# Substitutions in a minibinder against a bacterial VOC domain-containing protein

Target, a bacterial VOC domain-containing protein: MIGYVTLGTNDLPRAAEFYDAIAEHFGVGRMMDFDTFIAWGAMGGAPGIAATQPFDEQPATVGNGTMVALQVDSPEKVKAVYDTAIAKGGKDEGAPGPRGDDGFYAGYFRDLDGNKLNVFCMTAPPSEG

Starting minibinder: SMIDLRELSDDDLYEYLSILRRMREDALQQARINPRGRRFFRKLAADFRDLMAEIEAELARRS

The predicted pose of the binder on its target:
């Protein structure tokens, strides 16, 4: 359903270094690399993420209640992505751990512009029903 | 840019063109309906067209 998500930035080169490092964990790189807009993803793969200068040339702001969820396939990868985000100057919003009892495992952070993300995986359910 | 077009398959390049065409059409629409963003979206549409031209050239080289 989602083709891609755009996140506003006030410093595109700096945001790009952050998202380049995140993207490495997903085995993807920059699909588009323009002066005002950079997109990460792979052909025929998961939906992409982009960083952009705001279209109206005003400072980028964060949408209240907006979050981007990045899916990986193990708790080890959740932690690896979270640790990369923090190491690249991201802000902690909830350390990696189980959320509830249905196998949802996630870590939460903000990028350098304050945009909220998580990285998550689904572990095997406790019962198959 | 980190993507090397020469390393992508023909199928990947055609899918890439399809994505860029849709994004460019959206940018042109935004330029028409959004006066505050018109310059930004026209530039973005041109950037998409330039990248599409690079992909078309790579496909032509393979033929």
């Amino acid at each position: 359903m989602i083709g891609y998500v755009t996140l506003g930035t006030n410093d595109l080169p700096r945001a790009a270094e952050f998202y380049d490092a995140i993207a490495e964990h997903f085995g993807v790189g920059r699909m588009m690399d323009f002066d005002t807009f950079i997109a990460w993803g792979a052909m025929g793969g998961a939906p992409g993420i982009a960083a952009t200068q705001p279209f109206d040339e005003q400072p980028a702001t964060v949408g209240n209640g907006t979050m981007v969820a990045l899916q990986v396939d193990s708790p080890e990868k959740v932690k690896a992505v979270y640790d990369t985000a923090i190491a690249k100057g991201g802000k902690d919003e909830g350390a990696p751990g189980p959320r509830g009892d249905d196998g949802f495992y996630a870590g939460y952070f903000r990028d350098l512009d304050g945009n909220k993300l998580n990285v998550f995986c689904m572990t095997a359910p406790p019962s198959e029903g | 840019s980190m993507i090397d077009l020469r390393e992508l398959s023909d199928d990947d390049l055609y899918e890439y063109l399809s994505i860029l065409r849709r994004m460019r059409e959206d940018a042109l629409q935004q330029a028409r309906i959004n006066p505050r963003g018109r310059r930004f979206f026209r530039k973005l549409a041109a950037d998409f067209r330039d990248l599409m031209a690079e992909i078309e050239a790579e496909l032509a080289r393979r033929s």

All structures and binding effects described here are computed, and none has been measured.

## p.Leu8Glu, p.Leu44Tyr and p.Leu51Phe

In the starting binder, loop residue Leu8 grazes the target's Met43. On helix 2, Leu44 rests against target Phe34 and Phe37, and Leu51 against Phe34. With all three replaced, predicted affinity falls. The model finds no reliable placement for this variant. Larger rings may crowd the target's phenylalanines, and glutamate is a poor partner for methionine, but these effects cannot be separated.

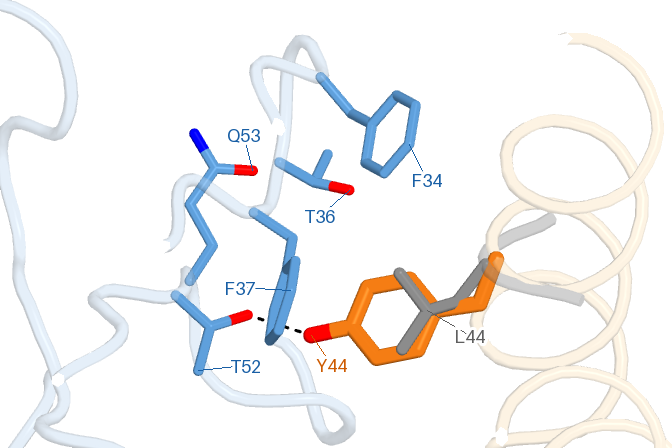
Binder p.Leu44Tyr near target Phe34, Thr36 and Phe37, with the old side chain gray, the new one orange and target residues blue. Here and below, any dashes link polar atoms that lie close in one sampled model; the text goes by what most predictions agree on, which may be fewer bonds.

## p.Phe41Trp

Phe41, on binder helix 2, lies against Phe55 in a target loop. Enlarging it to tryptophan leaves predicted affinity essentially unchanged, and the starting design remains the current lead. The indole meets the same Phe55, which suggests room for a larger ring but little reward for it.

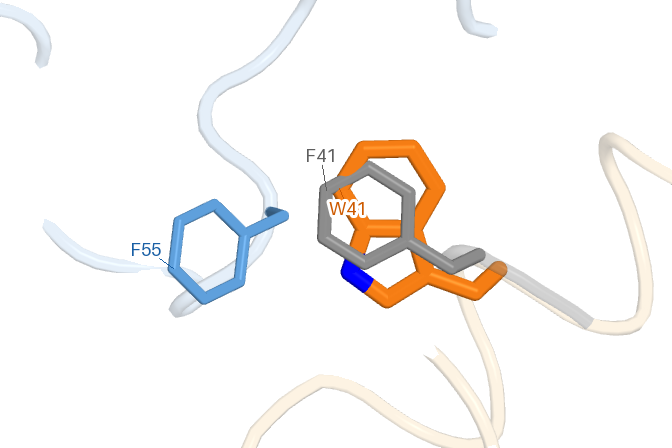
Binder p.Phe41Trp beside target Phe55.

## p.Tyr16Phe, p.Ile19Asn and p.Asp47Glu

On binder helix 1, Tyr16 contacts target Met31 and Met43 and hydrogen-bonds to the Met31 backbone, while Ile19 has no consistent partner. Asp47, on helix 2, leans on target Phe34. This variant is less likely to bind, by the model.

Phe16 keeps both methionine contacts but lacks the hydroxyl for the hydrogen bond, and Asn19 only brushes target Gly45. Glu47 retains Phe34 and hydrogen-bonds to the backbone of target Asp35, bringing the two negative side chains close. The lost bond and the repulsion are both plausible costs.

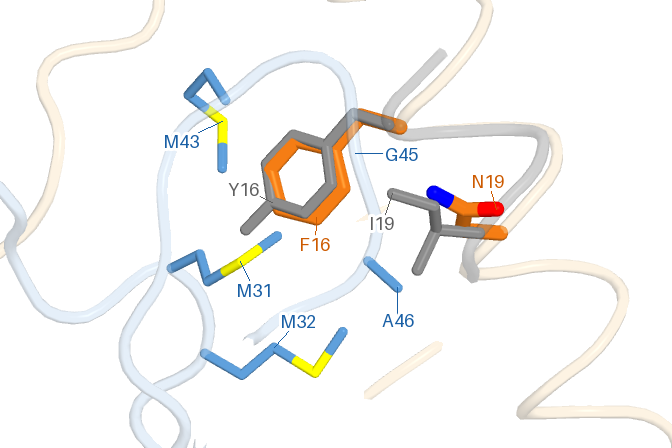
Binder p.Tyr16Phe and p.Ile19Asn with target Met31, Met32, Met43 and Gly45.

## p.Arg36Val, p.Asp47Glu and p.Leu51Phe

Arg36, on binder helix 2, forms a salt bridge with target Asp56, while Asp47 and Leu51 both touch target Phe34. Predicted affinity is lower after these substitutions, and no dependable complex emerges. Valine cannot keep the salt bridge, but the two longer side chains beside Phe34 could equally be responsible.

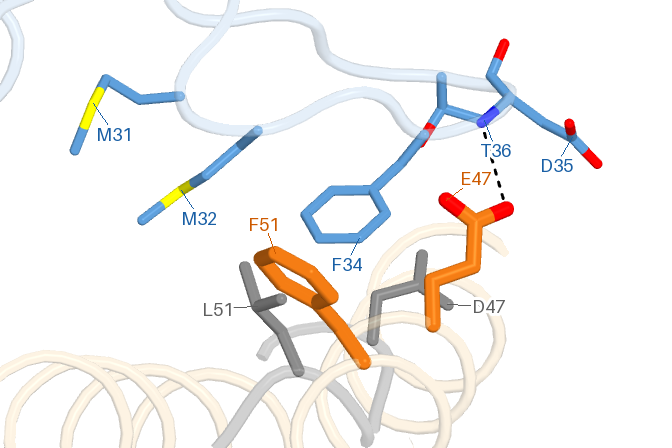
Binder p.Asp47Glu and p.Leu51Phe near target Met32, Phe34 and Asp35.

## p.Leu51Val

Here the only change is to binder Leu51, which sits against target Phe34. Predicted affinity falls, and the binder no longer docks convincingly. Valine is shorter, branches close to the backbone and favors helices less, so it may fail to reach the ring or may unsettle helix 2. Together with the phenylalanine variants, this suggests that leucine's particular shape suits the site.

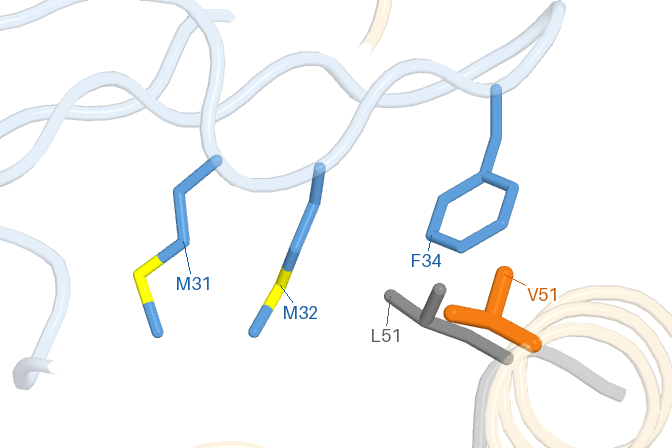
Binder p.Leu51Val with target Met31, Met32 and Phe34.

## p.Arg36Phe, p.Arg39Ser and p.Phe40Leu

These positions lie close together on binder helix 2. Arg36 pairs with target Asp56, Arg39 lightly touches Glu57, and Phe40 contacts Thr36, Gln53 and Phe55. By the model, the variant is less likely to bind. Its position on the target is uncertain, so new contacts cannot be read. Removing both positive charges beside an acidic loop is one possible cause.

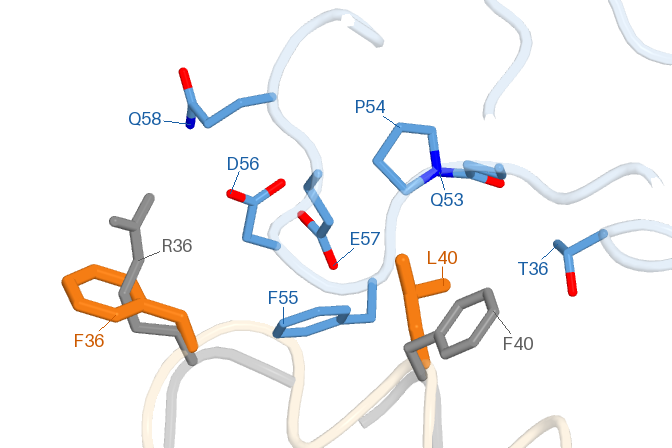
Binder p.Phe40Leu and p.Arg36Phe near target Thr36, Gln53, Phe55, Asp56 and Glu57.

## p.Leu8Val and p.Phe40Leu

Binder Leu8 makes only glancing contact with target Met43, and Phe40 lies against target Thr36, Gln53 and Phe55. Predicted affinity rises, and this variant becomes the current lead.

Val8 now sits firmly against Met43. Leu40 keeps Gln53 and Phe55 and exchanges Thr36 for Glu57, while binder Lys43 takes up contact with Thr36. The smaller hydrophobic side chains may let the binder settle closer, though neither can be credited alone. Leu40 is evidently tolerated, which points toward the arginine replacements in the preceding variant.

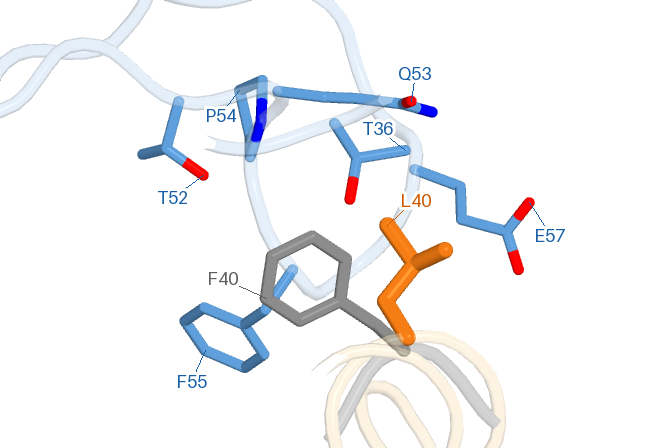
Binder p.Phe40Leu with target Thr36, Gln53, Phe55 and Glu57.

## p.Ile3Thr, p.Gly37Glu and p.Leu44Ile

In the current lead, Ile3 of the binder's N-terminal loop contacts target Arg30, Met31 and Met43, and shares a backbone hydrogen bond with Arg30. Binder Gly37 skims target Phe55, and Leu44 rests on Phe34 and Phe37. Predicted affinity falls sharply, leaving no credible binding arrangement.

Threonine offers the methionines less nonpolar surface, glutamate adds bulk and charge near an acidic loop, and isoleucine shifts a branch beside the aromatic rings. Any of these could contribute.

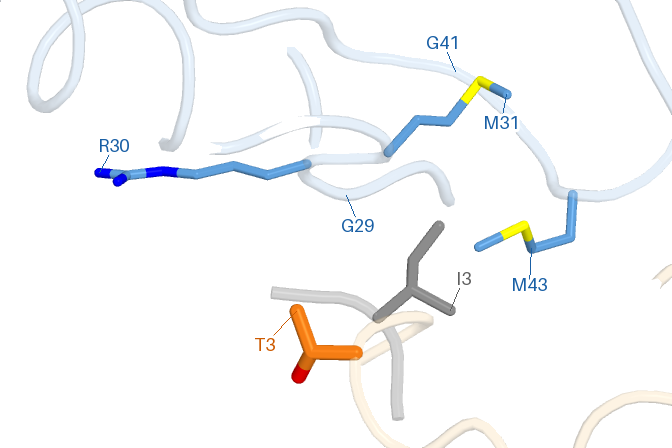
Binder p.Ile3Thr, laid onto the earlier design's pose, near target Arg30, Met31 and Met43.

## p.Leu20Tyr, p.Arg39Tyr and p.Phe48Trp

Leu20, on binder helix 1, touches target Met32. On helix 2, Arg39 forms a salt bridge with target Glu57 in the current lead, and Phe48 meets Phe34. The variant is far less likely to bind, by the model, which cannot place it with confidence. Bulkier rings may overfill the space around Met32 and Phe34, and tyrosine cannot supply the charge that pairs with Glu57.

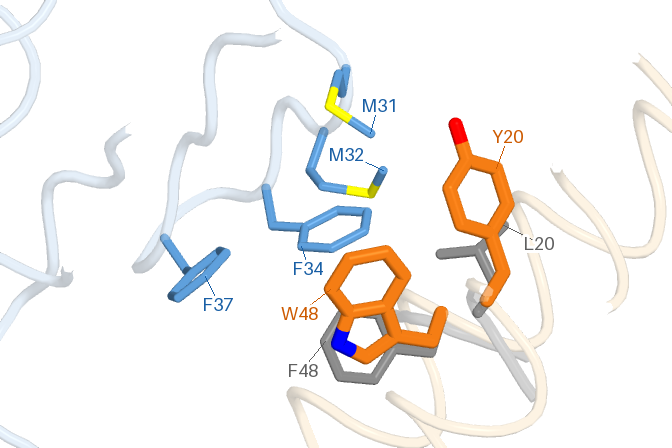
Binder p.Phe48Trp and p.Leu20Tyr near target Met32, Phe34 and Phe37.

## p.Ser1Leu, p.Tyr16Phe and p.Asp47Ala

Binder Ser1 shares a backbone hydrogen bond with target Arg30. Tyr16 bonds to the target's Met31 backbone and contacts Met31 and Met43, while Asp47 touches Phe34. Predicted affinity is much lower for this combination.

Leu1 preserves the backbone bond, and Ala47 still meets Phe34. Phe16 adds contact with target Met32 but loses its hydrogen bond, and binder Lys43 leaves target Thr36. These modest differences do not fully explain so large a drop.

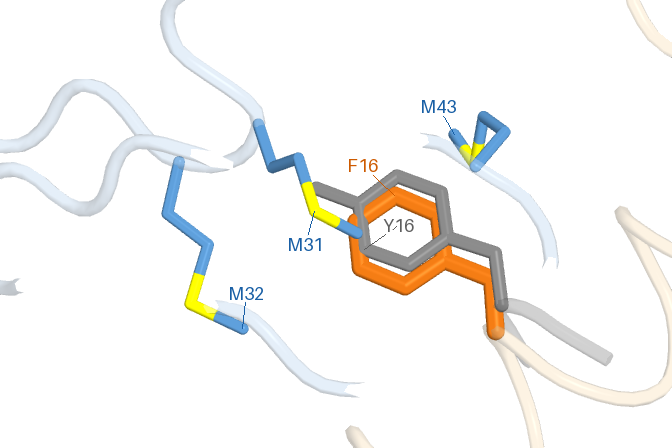
Binder p.Tyr16Phe with target Met31, Met32 and Met43.

## p.Tyr16Leu, p.Arg36Lys and p.Asp47Glu

Binder Tyr16 engages target Met31 and Met43, Arg36 lies along Asp56 in a salt bridge, and Asp47 contacts Phe34. With these three substitutions, predicted affinity falls.

Leu16 scarcely reaches Met31 and makes no hydrogen bond. Lys36 keeps the charge but only grazes target Phe55 and Asp56. Glu47 again bonds to the backbone of target Asp35 while approaching its like charge. Weaker anchoring at position 16 and repulsion at position 47 may both matter.

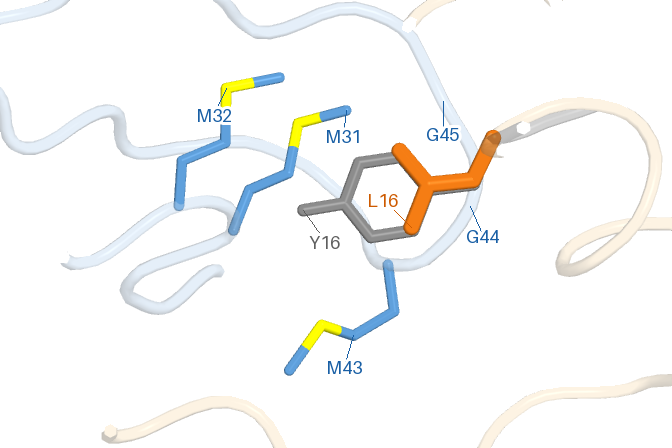
Binder p.Tyr16Leu near target Met31, Met43 and Gly44.

## p.Leu20Met, p.Arg39Tyr and p.Phe41Leu

Binder Leu20 rests on target Met32, Arg39 pairs with Glu57, and Phe41 lies against Phe55. The model rates this variant less likely to bind.

Met20 and Leu41 keep the same partners, but Tyr39 loses the salt bridge and makes only faint contact with Glu57. Binder Ile3 also separates from target Arg30, and binder Lys43 from Thr36. The missing charge pair is a reasonable suspect, although it is not tested alone.

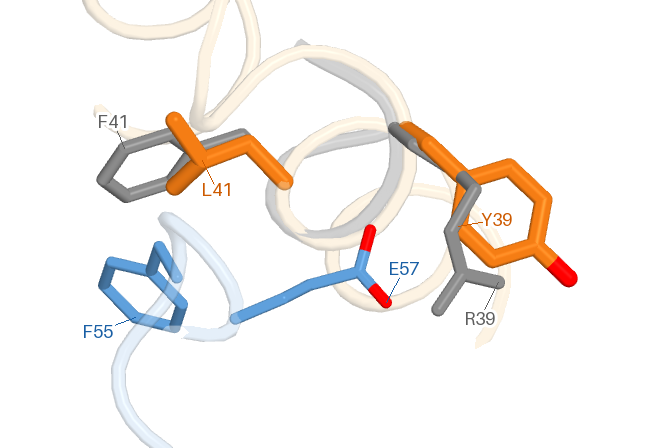
Binder p.Phe41Leu and p.Arg39Tyr with target Phe55 and Glu57.

## p.Ile19Leu, p.Arg36Ala and p.Phe41Trp

In the current lead, Ile19 brushes target Gly45, Arg36 forms its salt bridge with Asp56, and Phe41 contacts Phe55. Predicted affinity is higher, and all three substitutions are carried forward.

Leu19 lightly touches target Met32, Ala36 just reaches Phe55 and Asp56, and Trp41 stays against Phe55. The contacts do not explain the gain, and Trp41 alone makes little difference in the starting design. Alanine and leucine both favor helices, so they may steady the binder. The Asp56 salt bridge appears dispensable, which makes its loss an incomplete explanation for earlier variants at position 36.

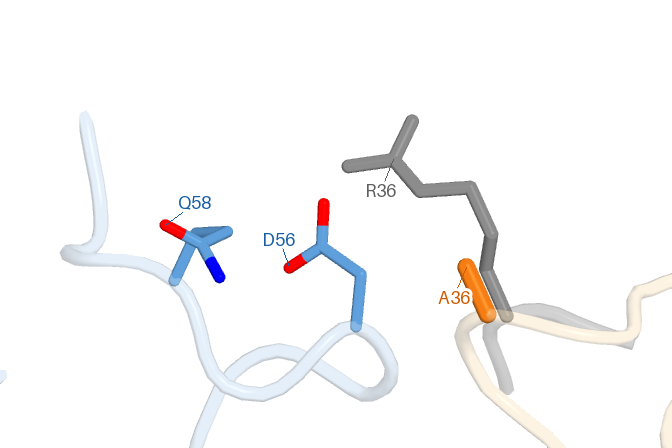
Binder p.Arg36Ala near target Asp56 and Gln58.

## p.Tyr16Thr

Binder Tyr16 still contacts target Met31 and Met43, with its hydroxyl bonded to the Met31 backbone. Predicted affinity rises with threonine in its place, making this the current lead.

Thr16 keeps Met43 and hydrogen-bonds to the backbone of target Gly44 instead. Binder Asp12 gains a backbone hydrogen bond to Gly44, Leu5 reaches Met43, and Ile3 meets Gly29, while Ser1 and Met2 release target Arg30. The short side chain probably lets helix 1 approach the target loop while still offering a hydroxyl, which phenylalanine and leucine lack.

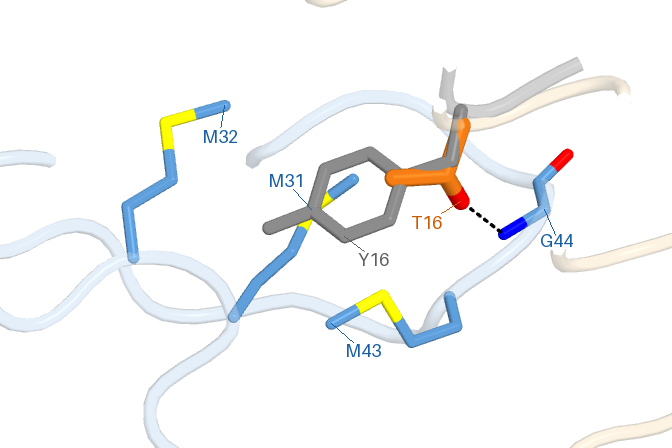
Binder p.Tyr16Thr with target Met31, Met43 and Gly44.

## p.Thr16Leu, p.Ala36Glu and p.Trp41Tyr

Binder Thr16 touches target Met43 and bonds to Gly44, Ala36 skims Phe55 and Asp56, and Trp41 rests on Phe55. Replacing them gives a variant that is less likely to bind, by the model.

Leu16 keeps Met43 but loses the hydrogen bond, and the contacts of binder Leu5 with Met43 and Asp12 with Gly44 also disappear. Glu36 puts a negative charge near target Asp56, while Tyr41 retains Phe55. Binder Met2 gains a backbone hydrogen bond to target Asp33, and Leu19 closes on Met32, but these apparently fail to offset the lost bonds and the repulsion.

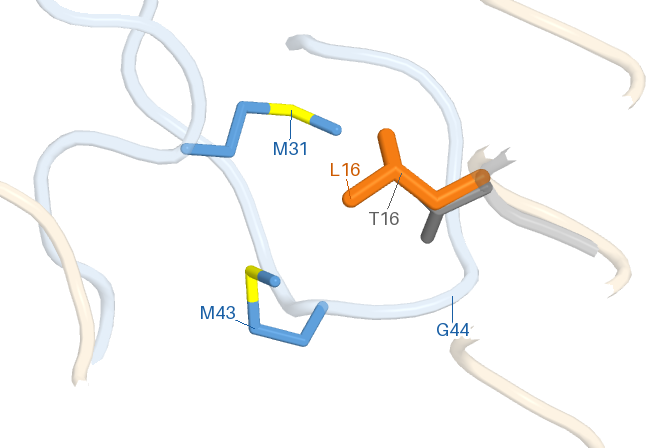
Binder p.Thr16Leu near target Met31, Met43 and Gly44.

## p.Asp12Tyr and p.Met23Glu

On binder helix 1, Asp12 lies against target Met43 and Gly44, with a backbone hydrogen bond to the latter, and Met23 contacts Met32. Predicted affinity falls steeply.

Tyr12 retains only Met43. Binder Thr16 loses both Met43 and Gly44, and Leu5 loses Met43, although Ser1 regains its bond to target Arg30. Glu23 leaves Met32 to touch and hydrogen-bond with target Tyr4. The bulky ring may push helix 1 off the loop, or the new charge may disturb the hydrophobic packing.

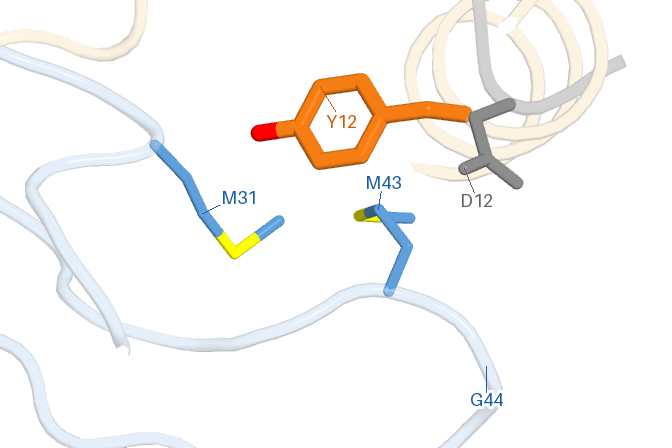
Binder p.Asp12Tyr with target Met31, Met43 and Gly44.

## What the target wants from a binder

The best design overall carries p.Leu8Val, p.Tyr16Thr, p.Ile19Leu, p.Arg36Ala, p.Phe40Leu and p.Phe41Trp. Its predicted affinity is far higher than that of the starting design, and its interface is modelled with confidence.

Final minibinder: SMIDLREVSDDDLYETLSLLRRMREDALQQARINPAGRRLWRKLAADFRDLMAEIEAELARRS

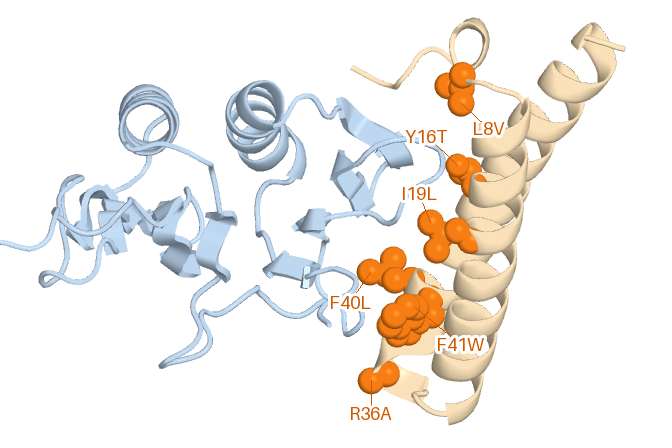
The whole final complex, with the target pale blue, the binder pale orange and the side chains that differ from the start as orange spheres.

Around target Met43, the predictions favor nonpolar side chains at binder Ile3, Leu5 and Val8, supported by backbone hydrogen bonds from Ile3 to target Arg30 and from Asp12 to target Gly44. Position 16 does best with a small hydroxyl-bearing residue, an advantage shown by a single substitution.

Over target Met32, Phe34 and Phe37, they favor the original hydrophobic set of binder Leu20, Met23, Leu44, Phe48 and Leu51. Shortening Leu51 alone lowers predicted affinity, and variants with larger rings on this face also fare worse, though always alongside other changes.

At the target loop from Gln53 to Glu57, the favored combination is binder Leu40 and an aromatic residue at position 41 against Phe55, with Arg39 paired to Glu57. Alanine suffices at position 36.

On the evidence of combined substitutions, the predictions argue against glutamate near target Asp35 or Asp56, bulk at binder position 12, charge at position 23, and residues at position 16 that cannot hydrogen-bond to the target backbone.